This site on the bacterial RNA polymerase subunit sigma-24 posed a problem of mixed chemistry. Its helices presented phenylalanine, methionine and aliphatic side chains in among lysines, arginines and polar groups, so a binder had to cover greasy surface without stranding the charges beside it. No binding was measured for anything described here: every structure and every effect was a prediction.

Target: MLKNDIRQLIQLAQAGDSKAFHQLVALHDEKIMTLAFQLTQNTTDAEDLYQEVFIKAYKSISKFRFQSAFYTWLYRITVNTFYNLKRSQNKISIQEAIEDGSDHLLNISEEPNDSPKRNEIIIAVKEAAEKLPQKQRTAFLLKHMQNLKIREISGIMGIGEGTVKKYLFRAMEKLRIELKDYQHA

Starting design, a 64-residue minibinder: QEFSEEEEKQIDKVFSEFRKVWEENKESGDKEEIIEKLKEIIKKNGGNYIPLYKIFVFYYLQLL

In the starting model, the binder's third helix lay against target residues including F37, I121, V125, F140, M145 and L179. Its N-terminal loop and first helix faced target F169, M172 and H144, and its second helix faced target D114 and R118. Each variant was compared with the baseline, meaning the best design up to that point. Swaps always refer to the binder.

The first variant was I50T/L63N, both in the third helix. I50 had no steady contact, and L63 rested on target T34. Per the model, binding moved neither up nor down, and the baseline stayed. T50 now touched target Y182, and N63 lay against target F37. That two hydrophobic residues could turn polar at no net cost suggested that neither was a major anchor.

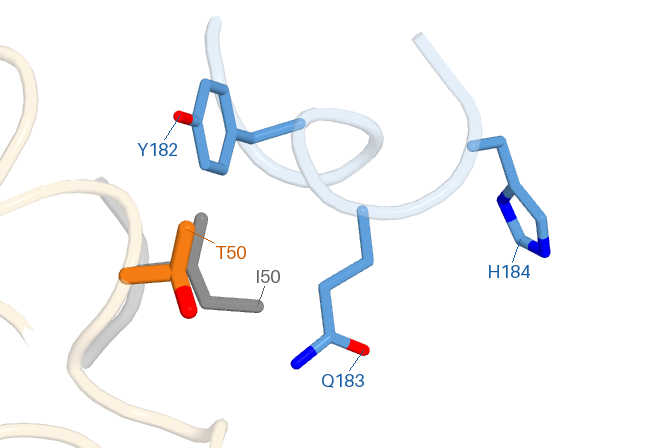
I50T near target Y182, Q183 and H184, with the old side chain in gray, the new one in orange and target residues in blue. Each close-up shows one of several predicted models, with close polar atoms joined by dashes; the discussion ignores those that don't recur across predictions.

E2Y/F58Y changed an N-terminal glutamate that grazed target K165 and F169, and a third-helix phenylalanine seated against target Q41, I122, V125 and K126. The pair appeared to improve predicted binding and became the baseline. Y2 lay along target K165 and K166, while Y58 kept the old ring's contacts and added a hydrogen bond to Q41. Elsewhere, binder F15 gained target F140 and M172, and binder K26 formed a salt bridge with target E30. Tyrosine plausibly suited both spots, since it can cover nonpolar atoms while offering a polar tip, but neither swap could be credited alone.

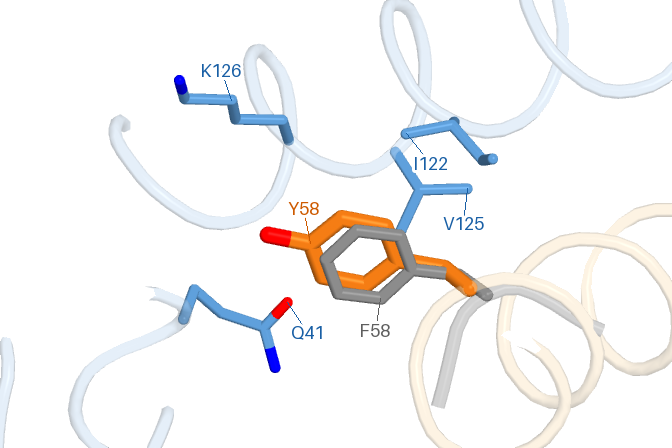
F58Y beside target Q41, I122, V125 and K126.

In N48E/Y59F, the loop residue N48 had only brushed target R176, whereas Y59, in the third helix, sat among target Q38, Q41, L141 and M145. The computed outcome was a large loss of binding, and the pair was dropped. E48 found no steady partner. F59 kept its neighbours apart from Q41, and binder Y58 lost its hydrogen bond to that same glutamine. The hydroxyl of Y59 may have suited this partly polar pocket, though the loop could equally have been disturbed by losing its asparagine.

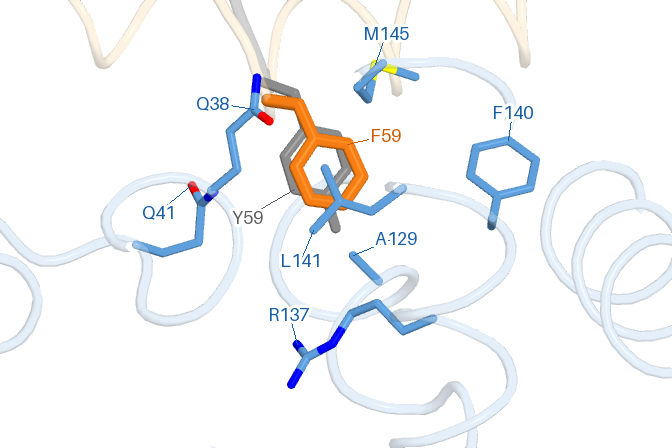
Y59F among target Q38, Q41, R137, L141 and M145.

Q1E altered the binder's first residue, which made only glancing contact with target F169. The binder bearing it was predicted to engage the target about as tightly as the baseline did, and it was not kept. E1 skimmed target K166 and F169 without forming a salt bridge. A charge on a chain end probably stayed too mobile and solvated to matter.

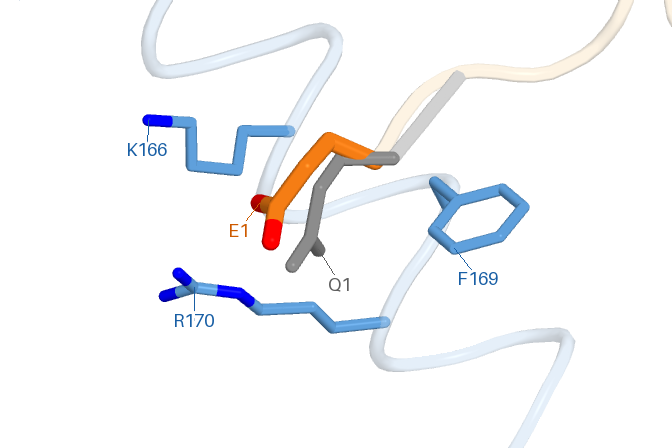
Q1E near target K166, F169 and R170.

The Y53F/L61Y variant changed two third-helix residues on the fringe of the interface, Y53 just reaching target I121 and L61 just reaching target R118. In the model it was by far the weaker binder and was set aside. F53 grazed target A185. Y61 hydrogen-bonded to target D114, but binder K31 lost its salt bridge to that aspartate, and binder K26 lost its bridge to target E30. The new tyrosine may have displaced an existing partner, although either swap might also have upset the binder's own packing.

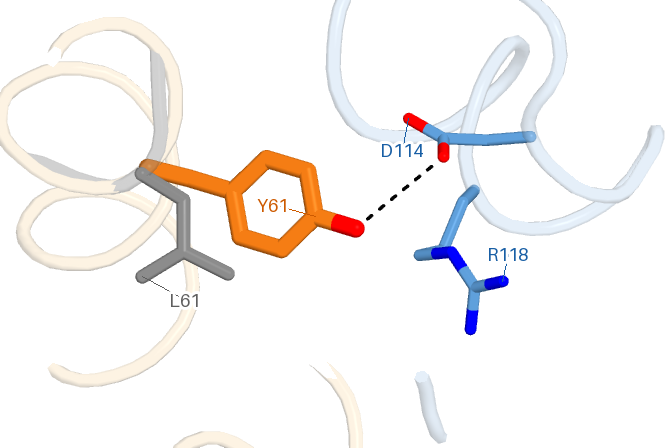
L61Y near target D114 and R118.

Y2G/Y60F removed the ring lying on target K165 and K166, along with the hydroxyl of Y60, a third-helix residue that leaned on target M145 and hydrogen-bonded to its backbone. Modelled binding moved downward, so the baseline was retained. G2 only skimmed target F169, and F60 still touched M145 but without the hydrogen bond. Both losses were credible causes, since glycine offers almost no surface and phenylalanine cannot satisfy a backbone polar group.

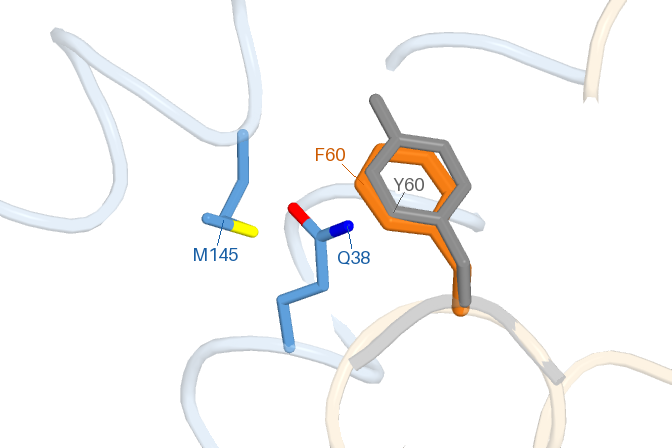
Y60F beside target Q38 and M145.

F3D/Y53Q replaced the N-terminal phenylalanine that covered target F169 and M172, and the tyrosine at the edge of target I121. The pair appeared to impair predicted binding severely and was discarded. The model could no longer place the binder with confidence, so no new contacts could be read. Aspartate is costly to bury against a ring and a thioether, which made F3D a reasonable suspect, but the other far weaker variant with a swap at position 53 meant that Y53Q could not be cleared.

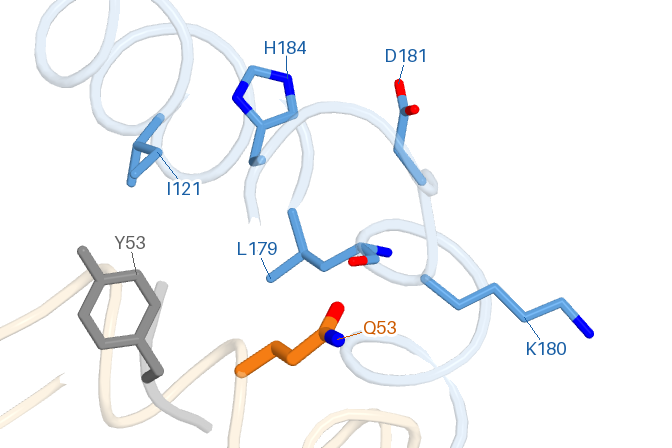
Y53Q laid onto the baseline pose, near target I121, L179 and H184.

Y58N shrank the tyrosine that hydrogen-bonded to target Q41 and lay against I122, V125 and K126. The predicted outcome was no real change in binding, and Y58 stayed. N58 kept the hydrogen bond and still touched I122 and V125, while binder Q62 lost its own bond to Q41. A full aromatic ring therefore seemed dispensable here, at least when a smaller side chain could still reach the glutamine.

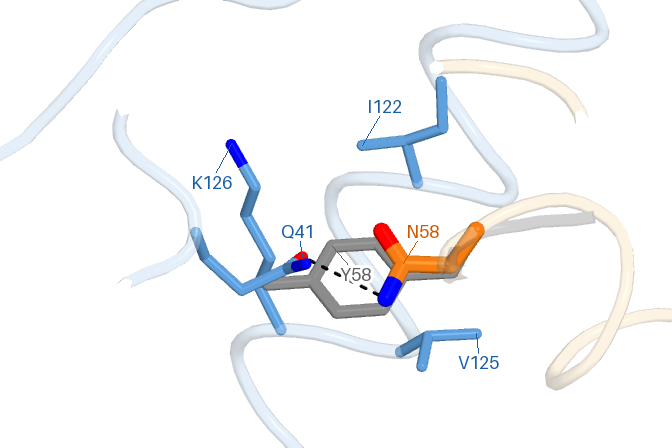
Y58N beside target Q41, I122, V125 and K126.

Q62V, near the end of the third helix, replaced a glutamine that touched target F37 and I122 and hydrogen-bonded to Q41. The binder bearing it was computed to engage the target far less tightly than the baseline did, and it was dropped. V62 retained only F37, and the whole pose shifted. Binder Y49 and Y59 picked up target R176 and R137 respectively, but the salt bridges from binder E7 to target R176 and binder K31 to target D114 broke. The penalty may have come from this wider movement, whose cause the local contacts did not reveal.

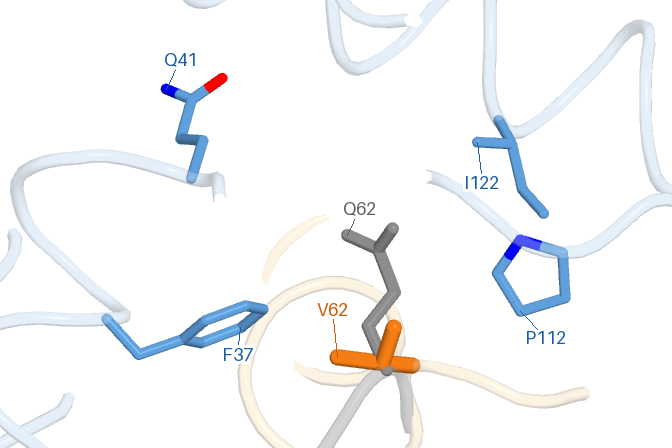
Q62V near target F37, Q41, P112 and I122.

The G47E variant changed a glycine in the loop before the third helix, which had no steady contact with the target. It was predicted to be the stronger binder and became the baseline, on top of E2Y/F58Y. E47 made no steady contact either. An unfavourable approach between binder K39 and target K117 disappeared, but that had also happened with Q1E, to no benefit. The contacts thus left the gain unexplained, with loop conformation or overall charge as possible causes.

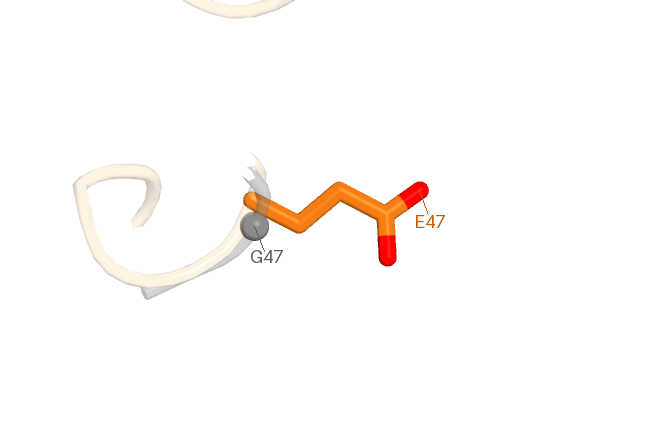
G47E, with no target residue close enough to be drawn.

In D12N/P51F, the first-helix aspartate had formed a salt bridge with target K143, and the third-helix proline had rested on target R176 and L179. According to the model, binding moved neither up nor down, and the baseline held. N12 only brushed target K143 and H144, while F51 spread further, onto target M172 and L175. Binder F15 lost M172, and binder Y2 lost target K166. The extra hydrophobic coverage may have offset the lost bridge, or neither may have mattered much.

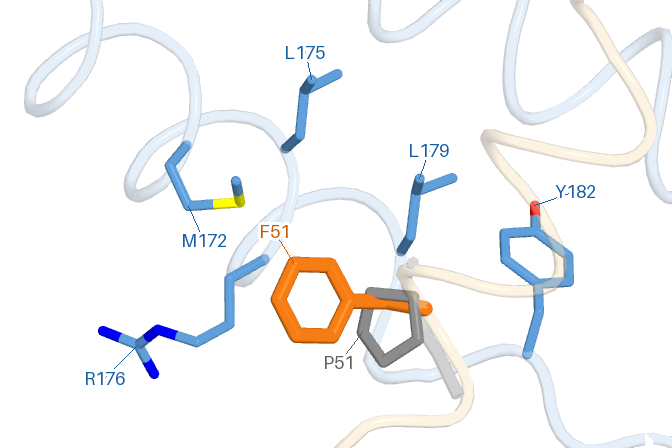
P51F against target M172, L175, R176 and L179.

I50M/K54Y changed an isoleucine with no steady contact and a lysine lying across target I121 and Y182. The pair appeared to impair modelled binding and was not carried forward. M50 reached target Q183, and Y54 added target V125 to the lysine's contacts. However, binder V57 lost target I121, binder I35 lost target R118, and the bridge from binder K31 to target D114 broke. A rigid ring replacing a flexible chain may have pushed its neighbours away, though M50 could have contributed.

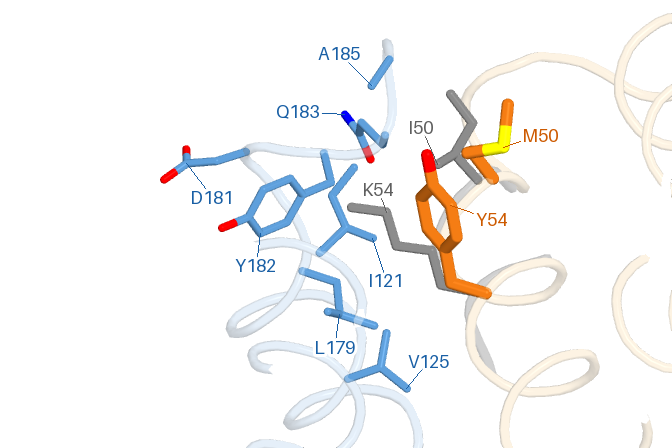
K54Y and I50M near target I121, V125, Y182 and Q183.

R19Y/K39F replaced two basic residues. R19, in the first helix, hydrogen-bonded to target N147 and the backbone of H144, and K39, in the second, to the backbone of target A185. The predicted outcome was a large loss of binding, and the baseline stood. No trustworthy pose emerged. Phenylalanine has no side-chain donor and tyrosine cannot reproduce arginine's spread of donors, so lost polar anchoring at either site was a plausible cause.

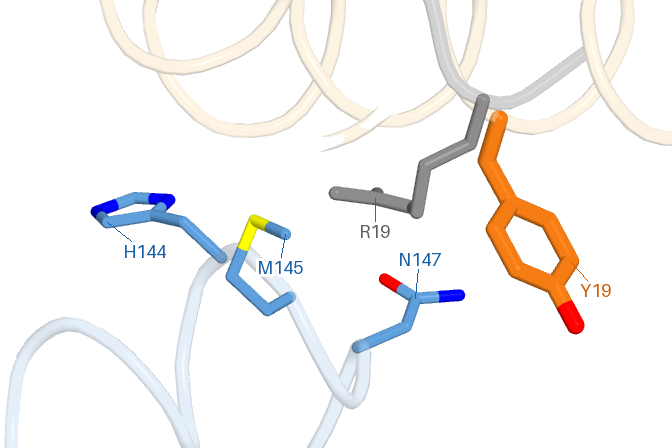
R19Y near target H144, M145 and N147.

F3S/R19E changed the ring on target F169 and M172 together with the arginine bonded to target H144 and N147. The binder bearing both was expected to engage the target far less tightly, and it was discarded. Its placement was again uncertain. Serine would leave the hydrophobic patch largely uncovered, and glutamate cannot donate a hydrogen bond to a backbone carbonyl, so either swap could have been enough.

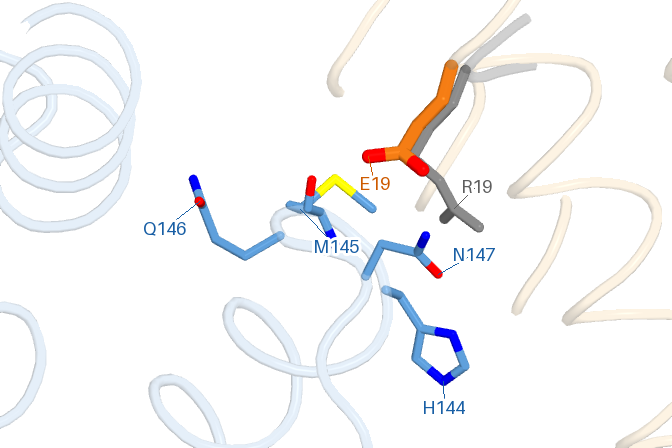
R19E laid onto the baseline pose, near target H144, M145, Q146 and N147.

The F15M/Y59R variant altered two well-surrounded aromatics. F15, in the first helix, touched target F140, H144, M145 and M172. Y59 lay among target Q38, Q41, L141 and M145, with a hydrogen bond from its backbone to Q38. The variant was computed to be much the weaker binder, had no reliable pose and was dropped. Methionine may have filled the first pocket poorly, while arginine would have brought a positive charge close to target L141 and R137.

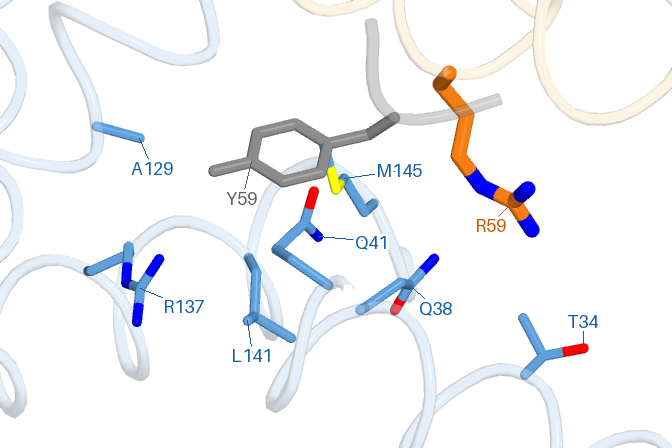
Y59R among target Q38, Q41, R137, L141 and M145.

Q62P returned to the glutamine that touched target F37 and I122 and bonded to Q41. Per the model, binding stayed about level, and Q62 was retained. P62 touched only F37, just as valine had, so losing the glutamine's other contacts was unlikely to explain the Q62V result. So near the C-terminus, proline had little helix left to break, but why valine fared much worse, on the earlier baseline, remained unclear.

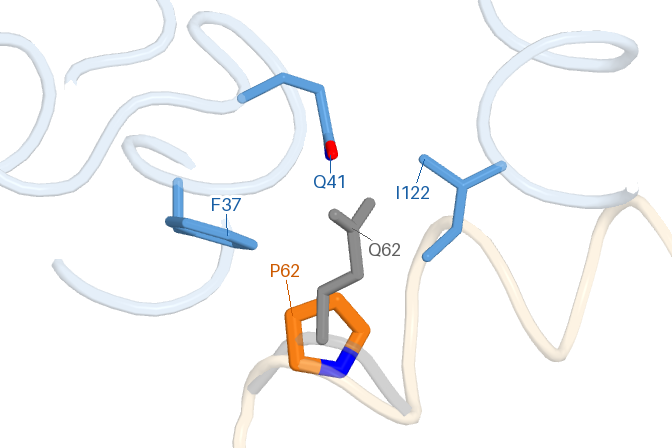
Q62P near target F37, Q41 and I122.

F3I/K31E changed the ring on target F169 and M172 and reversed the charge of the second-helix lysine paired with target D114. The pair appeared to have no real effect on predicted binding and was not adopted. I3 kept F169 alone, and binder Y2 came away from target K165 and K166. E31 formed a new salt bridge with target R118. Isoleucine probably preserved enough hydrophobic cover, and the target's neighbouring acid and base seemed to offer a partner for either charge.

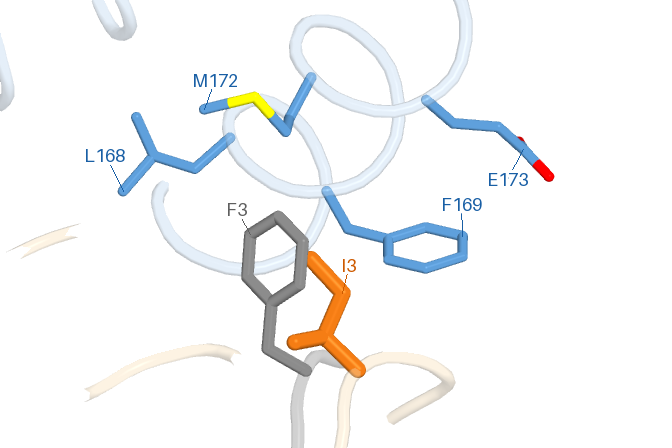
F3I near target L168, F169, M172 and E173.

In F56Y/Y58V, both in the third helix, F56 had rested on target M145 and Y58 on target Q41, I122, V125 and K126. The modelled outcome was a large loss of binding, and the baseline was kept. Y56 still touched M145, while V58 lay on target I121, I122 and V125 but no longer reached Q41 or K126. Binder F15 and V57 also lost contacts. Since asparagine had been tolerated at position 58, smaller size alone was a poor explanation. Valine's branched, wholly nonpolar side chain or the added hydroxyl at position 56 seemed more likely.

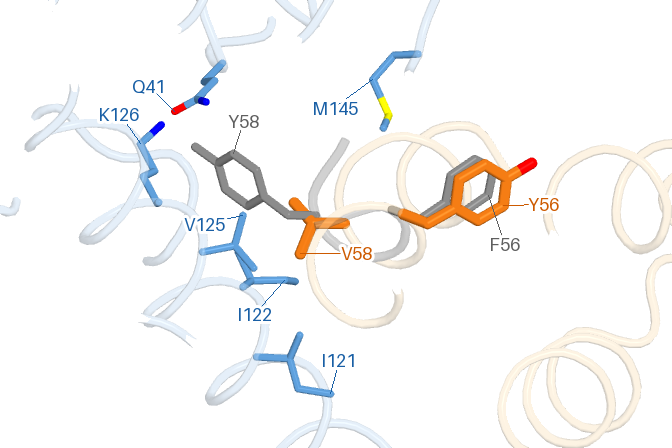
Y58V and F56Y near target Q41, I121, I122, V125, K126 and M145.

The best design overall carried E2Y/F58Y/G47E. It was predicted to bind far better than the starting design, with a confidently modelled interface.

Final design: QYFSEEEEKQIDKVFSEFRKVWEENKESGDKEEIIEKLKEIIKKNGENYIPLYKIFVYYYLQLL

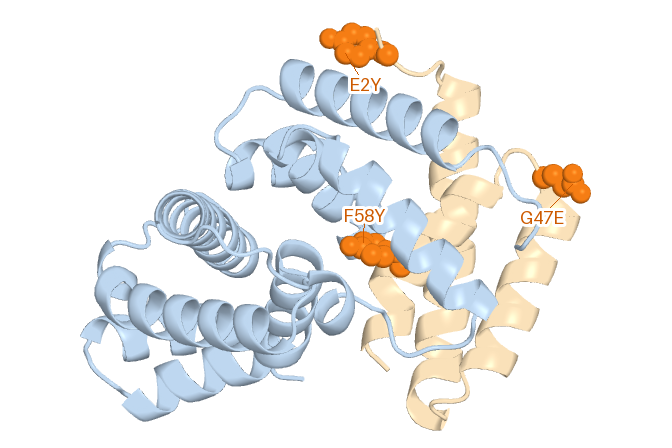
The final complex, with the target in pale blue, the binder in pale orange and the side chains that differ from the start as orange spheres.

For this target, the predictions favoured a hydrophobic core edged with polar groups. Binder F15, I55 and F56 covered the patch formed by target F140, M145, M172 and L175, and position 3 took a hydrophobic residue, phenylalanine or isoleucine, against target F169. Tyrosine was favoured at 59 and 60, and position 58 did well with tyrosine or asparagine within reach of target Q41. R19, beside target H144 and N147, and the flexible K54, across target I121 and Y182, looked worth keeping. Much of this rested on paired swaps or contacts alone, whereas the predicted benefit of glutamate at 47 was isolated but unexplained.

Binder positions 1, 12, 31, 50, 51 and 63 each accepted a change without net cost. The predictions argued against valine at 62 and, less specifically, against small polar residues at 3, replacing R19, Y53 or Y59, and putting new rings at 54 or 61. Added contacts were a poor guide on their own, since some variants that gained them lost others elsewhere and were predicted to bind more weakly.